Biochemist: The target is a DUF2267 domain-containing protein from Actinomycetota, possibly just one domain of it.

Target: MLGATEKEAAVDAPTFIKRTAESTGLDKEHAERAVRAILVTLGTRIDPGEADDLAAQLPEAFQPYLRHDGKAEPFPPEEFVRRIVHVVPLSNEQARRAVRAVFGVLSEAVSEGELEDVLLQLDADYSGLVGMPTGRNLQRL

Starting minibinder: SEEEHRERLRRRAEELWARFLELREKLKAGGEGSLTDEEWHELYRILMFFFLRGLVPAESEEEAERIALLARRKREAIEAARQ

A model of the two together, with the target as the first chain:
């Protein structure tokens, strides 16, 4: 039984970064910086309580990135990307691929219910960034 | 092991897609009212699994997107009613 539990353990931090690097073509250093920036930005974008819940399912090293004393800021996906490229030397295209890669790794790292709760807090315009329909206004393209 | 993880993922994907098709048929036959809140919730989660992993079959992509958007709206309506 311990073996089954071990197989279902959360994705650890090195694996999270490795999978992000593989999905984006970034080297390990840039992938790690991208993961940090994306999680910090995500934590700011969603309710603090939701950020706490998400953080609890991630490696200990990542939890401080999500957890903030600040208020949720409901910025659009363009601002999400801008905050990443401001602190990591990535093109806008690289940053968007990194965000999508991080959500892909999150789908393996956290419970379906928790990830669903995060996606429900994102406006419809986030659909392209996340790689999944996120809002009721997707039809208004 | 890695091999065991991949096999579990594949079997889960097969199970989830079969379930998606069941719910889709229920929706086609009875419209939006034919699914319970829990079935809408389940449907959104299934599509989340497939979309985020890039596993949606190409021939189903347009329909899956439409259903995911509808399931999202159902979840939003439930949340709004709670508040």
């Amino acid at each position: 039984m311990l073996g089954a539990t071990e197989k279902e353990a959360a994705v650890d931090a090195p694996t999270f970064i490795k999978r992000t690097a593989e999905s984006t073509g970034l080297d390990k250093e840039h992938a790690e910086r991208a993961v940090r920036a994306i999680l910090v930005t995500l934590g700011t974008r969603i309710d603090p309580g939701e950020a706490d819940d998400l953080a609890a399912q991630l490696p200990e090293a990542f939890q401080p990135y999500l957890r903030h004393d600040g208020k949720a800021e409901p910025f659009p996906p363009e601002e999400f990307v801008r905050r990443i490229v401001h602190v990591v030397p990535l093109s806008n295209e690289q940053a968007r691929r990194a965000v999508r890669a991080v959500f892909g790794v999150l789908s393996e790292a956290v419970s379906e219910g928790e990830l669903e709760d995060v996606l429900l807090q994102l406006d419809a315009d986030y659909s392209g960034l996340v790689g999944m329909p996120t809002g009721r206004n997707l039809q208004r393209l | 092991s890695e091999e065991e993880h991949r096999e579990r993922l594949r079997r889960r994907a097969e199970e989830l897609w079969a379930r998606f098709l069941e719910l889709r048929e229920k929706l086609k036959a009875g419209g939006e009212g034919s699914l319970t809140d829990e079935e809408w919730h389940e449907l959104y989660r299934i599509l989340m699994f497939f979309f985020l992993r890039g596993l949606v079959p190409a021939e189903s992509e347009e329909e899956a997107e439409r259903i995911a958007l509808l399931a999202r709206r159902k979840r939003e309506a439930i949340e709004a009613a709670r508040q």

Structural biologist: Every structure and binding effect here is a prediction from modelled interfaces, not a measurement.

Biochemist: The first design is L47→I + E65→G. Binder L47, in helix 2, grazes target M132, and E65, in helix 3, rests on target P133. Is the predicted binder stronger or weaker?

Structural biologist: Much weaker, with no reliable placement on the target. Glycine removes the side chain meeting P133 and tends to loosen helices, while isoleucine branches close to the backbone. Either could be responsible. The starting design remains the incumbent, our best so far.

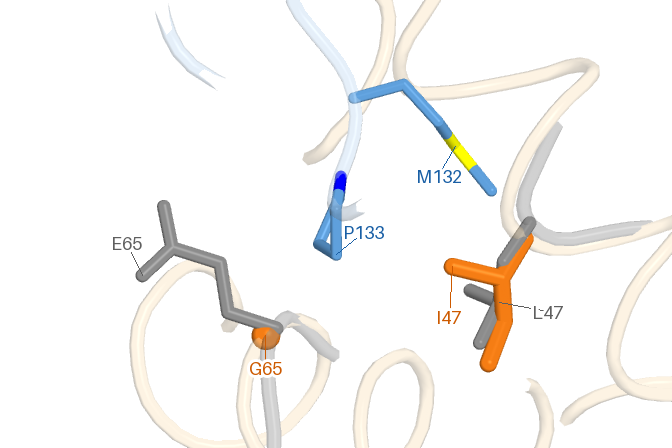
L47→I + E65→G near target M132 and P133, overlaid on the earlier pose, with old side chains gray, new ones orange and target residues blue. The close-ups each come from a single predicted structure, whose polar contacts are dashed; the text follows the consensus of the predictions, so the two can differ.

Biochemist: Next is F51→L + E65→K. The binder's F51, in helix 2, lies against target M132 and P133, and E65 also meets P133. True or false: this costs predicted binding.

Structural biologist: True, binding is lost, and the docking becomes uncertain. Leucine may cover that methionine and proline less fully than a flat ring, but the charge reversal at 65 could matter too.

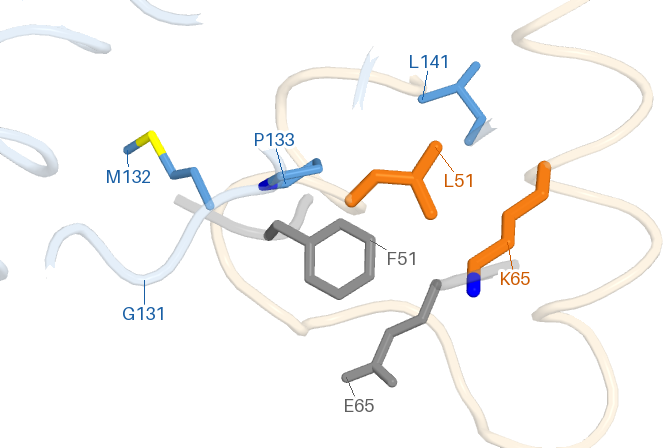
F51→L + E65→K with target G131, M132, P133 and L141.

Biochemist: In E4→D + R53→L, binder E4 has no lasting contact, while R53, in helix 2, sits against target S107 and hydrogen-bonds to its backbone. Is this predicted to bind more tightly than the incumbent?

Structural biologist: No, far less tightly, and no clear arrangement emerges. Leucine's side chain cannot make that hydrogen bond, so I suspect position 53, though it isn't changed alone.

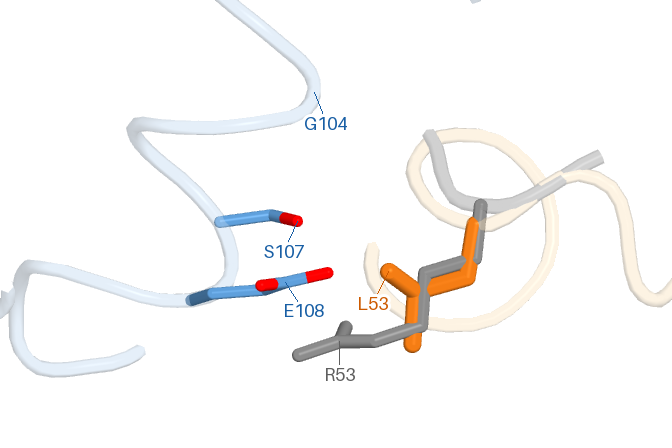
R53→L overlaid on the earlier pose, by target G104, S107 and E108.

Biochemist: S1→E + R53→W changes the binder's first residue, which has no stable contact, and the same arginine beside target S107. Would it be expected to bind less well?

Structural biologist: Yes, much less well, again without a trustworthy fit. Tryptophan can donate a hydrogen bond, but its rigid ring probably cannot reproduce arginine's reach. S1→E may also contribute.

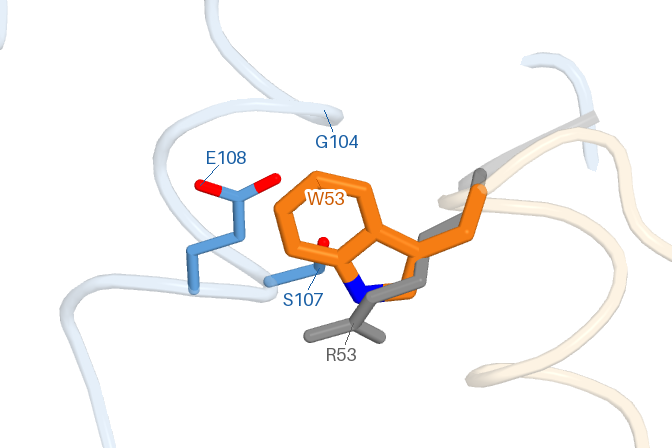
R53→W overlaid on the earlier pose, by target G104, S107 and E108.

Biochemist: Take R8→E + R72→L. Binder R8 brushes target E8. R72, in helix 3, lies on target L120, T134 and G135 and hydrogen-bonds to the backbones of L122 and T134. Briefly, how does predicted binding change?

Structural biologist: It erodes sharply, leaving the complex ill-defined. Leucine keeps some nonpolar surface but cannot make those hydrogen bonds, and the new glutamate could repel target E8. Both are plausible causes.

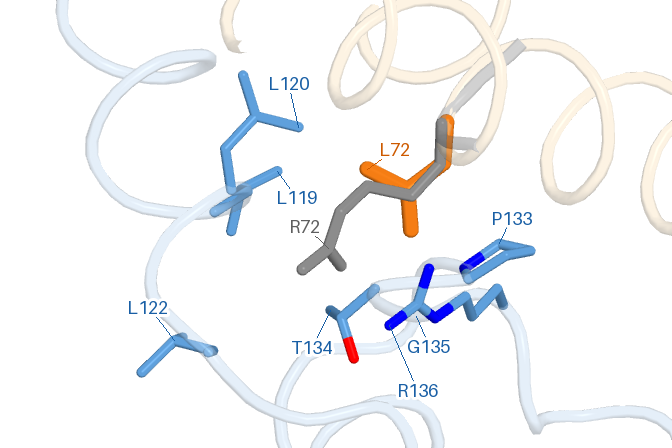
R72→L overlaid on the earlier pose, with target L119, L120, L122 and P133 through R136.

Biochemist: A68→E + E76→V alters binder helix 3, where A68 touches target P133 and E76 forms a salt bridge with target R136. Stronger or weaker in the prediction?

Structural biologist: Far weaker, with no dependable docking. Valine cannot form the salt bridge, and glutamate brings bulk and charge to a close nonpolar contact. Their effects can't be separated.

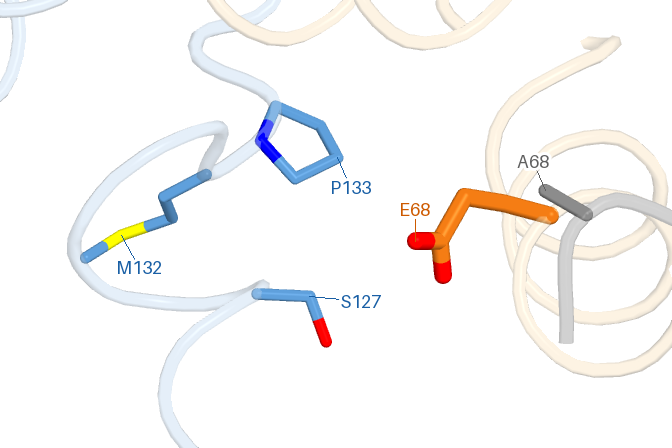
A68→E with target S127, M132 and P133.

Biochemist: Binder L69, in helix 3, rests against target G135. True or false: L69→A costs predicted binding.

Structural biologist: True, a great deal, and the binder finds no definite position. This is a lone swap, so the leucine itself matters. Alanine suits helices well, which suggests it is simply too short to fill the space against the target.

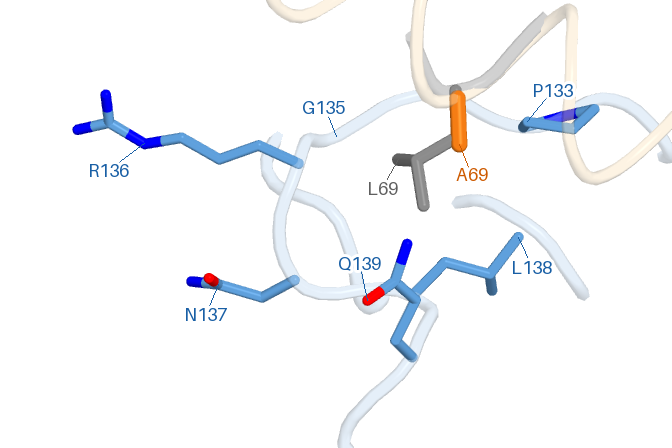
L69→A overlaid on the earlier pose, with target P133 and G135 through Q139.

Biochemist: Now M48→F + R75→L. Binder M48, in helix 2, contacts target E112, L115, E116, L119 and M132. R75, in helix 3, forms a salt bridge with target E116 and touches L120. Is predicted binding tighter?

Structural biologist: Yes, far tighter, and this becomes the incumbent. The binder shifts, with F48 against target L115, L119 and M132, and L75 against L120. The salt bridge from 75 goes, as does binder L52's contact with target L115. Better nonpolar packing probably outweighs those losses, but neither swap can claim the gain alone.

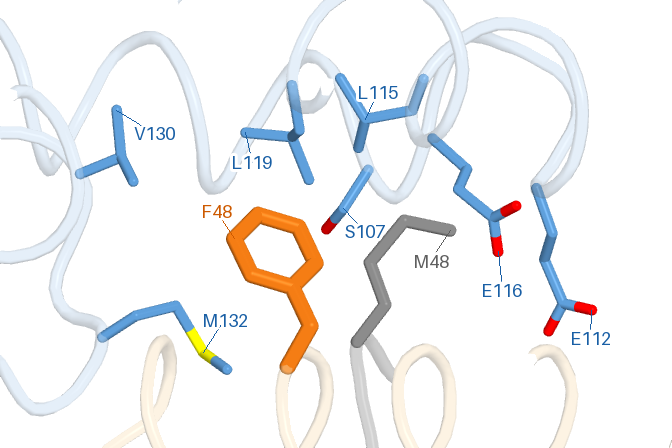
M48→F with target S107, E112, L115, E116, L119, V130 and M132.

Biochemist: Binder E65 still sits on target P133. Would E65→S be expected to bind less well than the new incumbent?

Structural biologist: No, better, and we carry it forward. Serine keeps the P133 contact, and binder F51 and L52 gain backbone hydrogen bonds to target R100. A small, uncharged side chain may let the binder settle more snugly, though that link is an inference.

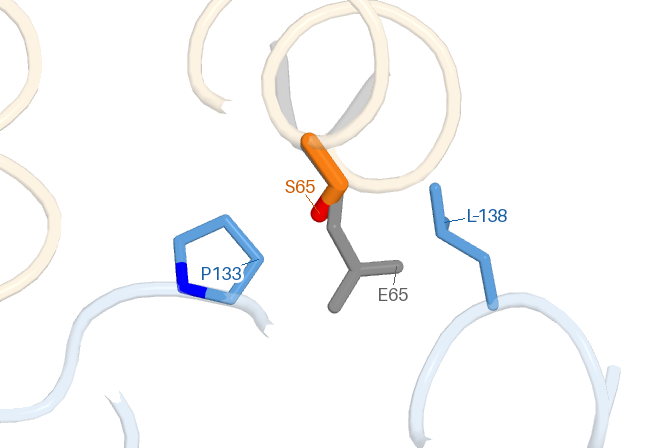
E65→S with target P133 and L138.

Biochemist: In R12→E + S65→Y, binder R12, in helix 1, now just skims target L2, and S65 meets P133. What happens to predicted binding?

Structural biologist: It falls steeply, and the placement is no longer credible. Tyrosine may crowd P133 where serine fits. Reversing the charge at 12 could also hurt, since that arginine pairs with target E112 in the starting design.

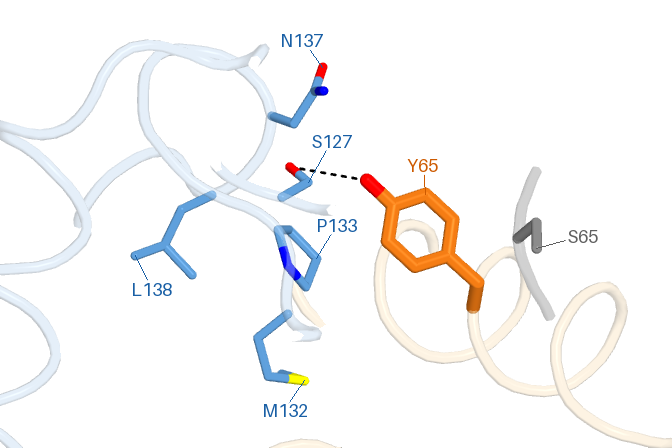
S65→Y with target S127, M132, P133, N137 and L138.

Biochemist: Consider F51→K + E76→D. Binder F51 covers target M132 and P133, its backbone bonding to R100, while E76 now only brushes target L120 and A124. A stronger or weaker predicted binder?

Structural biologist: Much weaker, with the docking unresolved. Putting a charge on that nonpolar patch seems the likelier cause, although aspartate is also less favorable than glutamate within a helix.

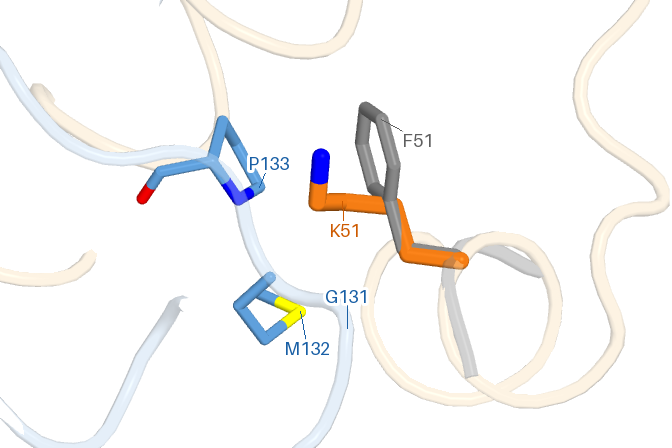
F51→K overlaid on the earlier pose, with target G131, M132 and P133.

Biochemist: In the incumbent, binder H5, in helix 1, lies against target R19 and E108 and hydrogen-bonds to both. True or false: H5→F costs predicted binding.

Structural biologist: True, and heavily. F5 holds no lasting contact, and the binder moves. Its F48 trades target V130 for E116, while its L52 gains S107 but loses the backbone bond to R100. Phenylalanine lacks histidine's ring nitrogens, so losing those polar contacts probably unsettles this arrangement.

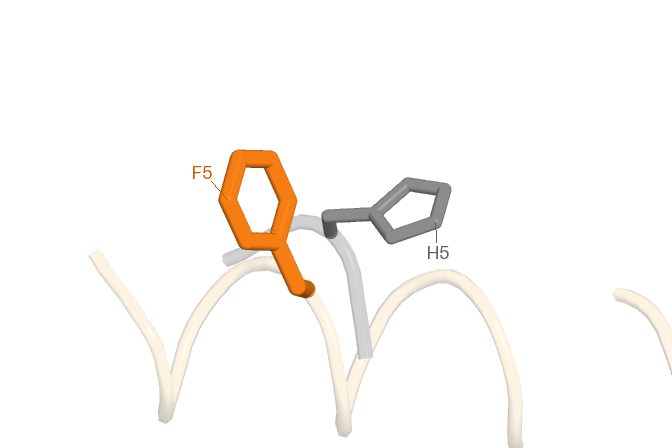
H5→F with the old binder overlaid on the new pose and no target residue near enough to draw.

Biochemist: Next, R6→K + L75→F. Binder R6 has no persistent contact, and L75 sits against target E116 and L120. Does this bind more tightly in the model?

Structural biologist: No, far less tightly, with no convincing fit. The swap at 6 is conservative, so I suspect the ring is too bulky at 75, but nothing isolates it.

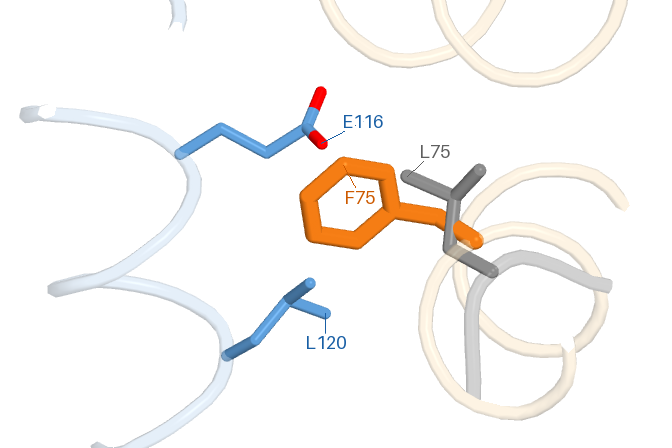
L75→F overlaid on the earlier pose, with target E116 and L120.

Biochemist: What about A68→L + L69→A? Binder A68 touches target P133, and L69 now spans target P133, T134, G135 and L138. Would you expect it to bind less well?

Structural biologist: Yes, much less well in the prediction, which offers no settled complex. L69→A is already damaging alone, and leucine next door doesn't rescue it, presumably because it points elsewhere on the helix. Whether A68→L adds harm is unclear.

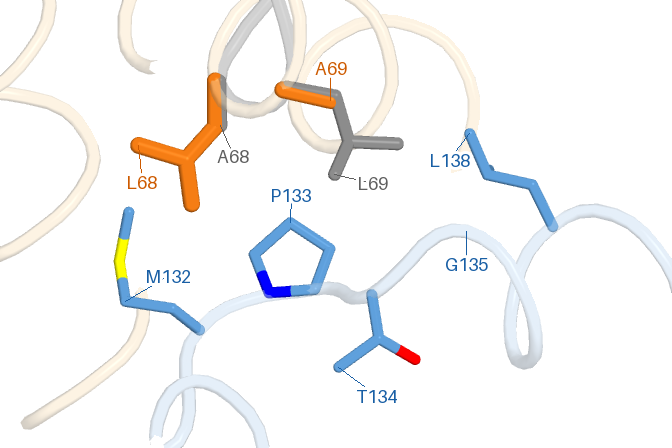
A68→L + L69→A overlaid on the earlier pose, with target M132 through G135 and L138.

Biochemist: Binder G54, in the loop after helix 2, makes glancing contact with target R100. How does G54→Y change predicted binding?

Structural biologist: It erodes it badly, and the binder's position becomes doubtful. A rigid ring may fit poorly near R100, but so faint a starting contact explains little.

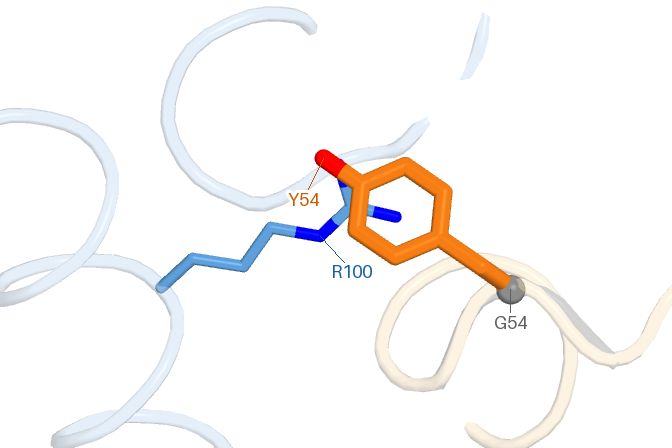
G54→Y overlaid on the earlier pose, beside target R100.

Biochemist: Then F48→M + G54→R. Binder F48 lies among target L115, L119, V130 and M132, and G54 is at the edge of R100. Is the prediction stronger or weaker?

Structural biologist: Stronger, making this the incumbent. M48 regains target E112 and E116 while keeping L115, L119 and M132, and binder L52 picks up target S107, L115 and G131. R54 lies against target R100 despite their like charges. Binder H5 loses its R19 contact and its hydrogen bond to E108, so those aren't indispensable. Flexible side chains may adapt better than rings here, but the credit can't be divided.

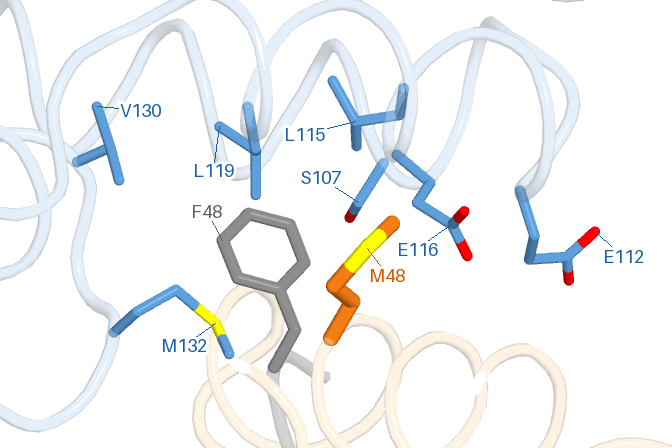
F48→M with target S107, E112, L115, E116, L119, V130 and M132.

Biochemist: In R53→T + R72→V, binder R53 touches target S107 and E108 and bonds to the S107 backbone. R72 now lies on target L120 and A124 and bonds to the L119 backbone. True or false: this costs predicted binding.

Structural biologist: True, by a wide margin, with no reliable docking left. Both replacements are short and branch near the backbone, so they probably lose the arginines' reach and may weaken the helices too.

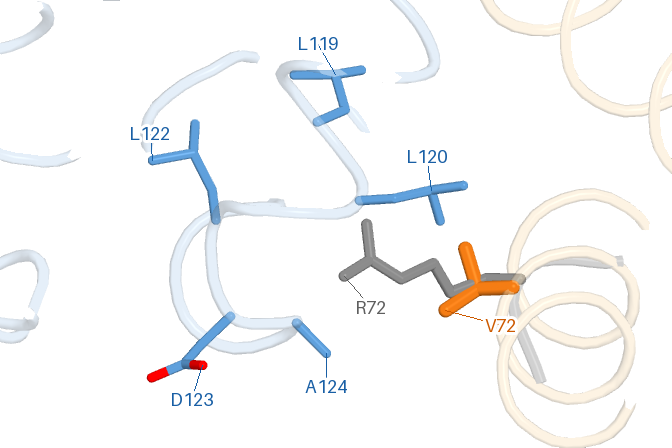
R72→V overlaid on the earlier pose, with target L119, L120, L122, D123 and A124.

Biochemist: Which design is best overall?

Structural biologist: The one carrying G54→R + E65→S + R75→L, with methionine restored at 48. It is predicted to bind far better than the start, with a well-defined interface.

Its sequence: SEEEHRERLRRRAEELWARFLELREKLKAGGEGSLTDEEWHELYRILMFFFLRRLVPAESEEEASRIALLARRKLEAIEAARQ

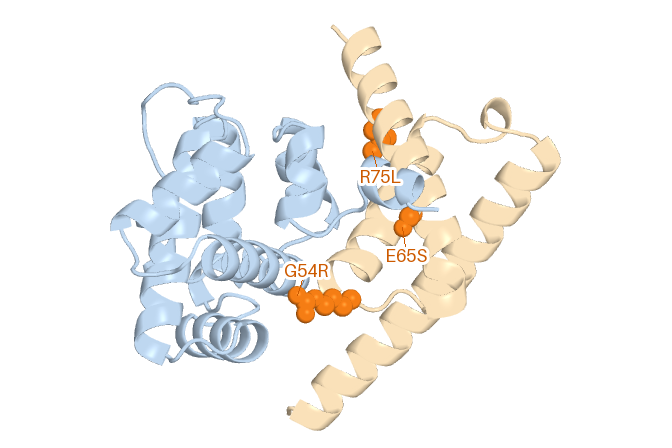
The final complex, target pale blue and binder pale orange, with side chains that differ from the start as orange spheres.

Biochemist: So what does this target want from a binder?

Structural biologist: The predictions favor a nonpolar center, with binder M48, F51 and L52 covering target L115, L119, M132 and P133. Phenylalanine also serves at 48. Along helix 3 they favor small residues beside target P133, serine at 65 and alanine at 68, with leucine at 69 reaching L138 and leucine at 75 on L120.

Around that center, they favor long arginines at binder 53 and 72 that reach the target's backbone, and arginine is accommodated at 54, by target R100. Binder R12 pairs with target E112, and H41, Y44 and R45 gather around target E116, though those three are never varied.

The clearest things to avoid, each shown by a lone swap, are alanine at 69, tyrosine at 54 and phenylalanine at 5. Paired swaps also argue, less firmly, against replacing F51, R53 or R72, enlarging 68, or putting rings at 65 or 75.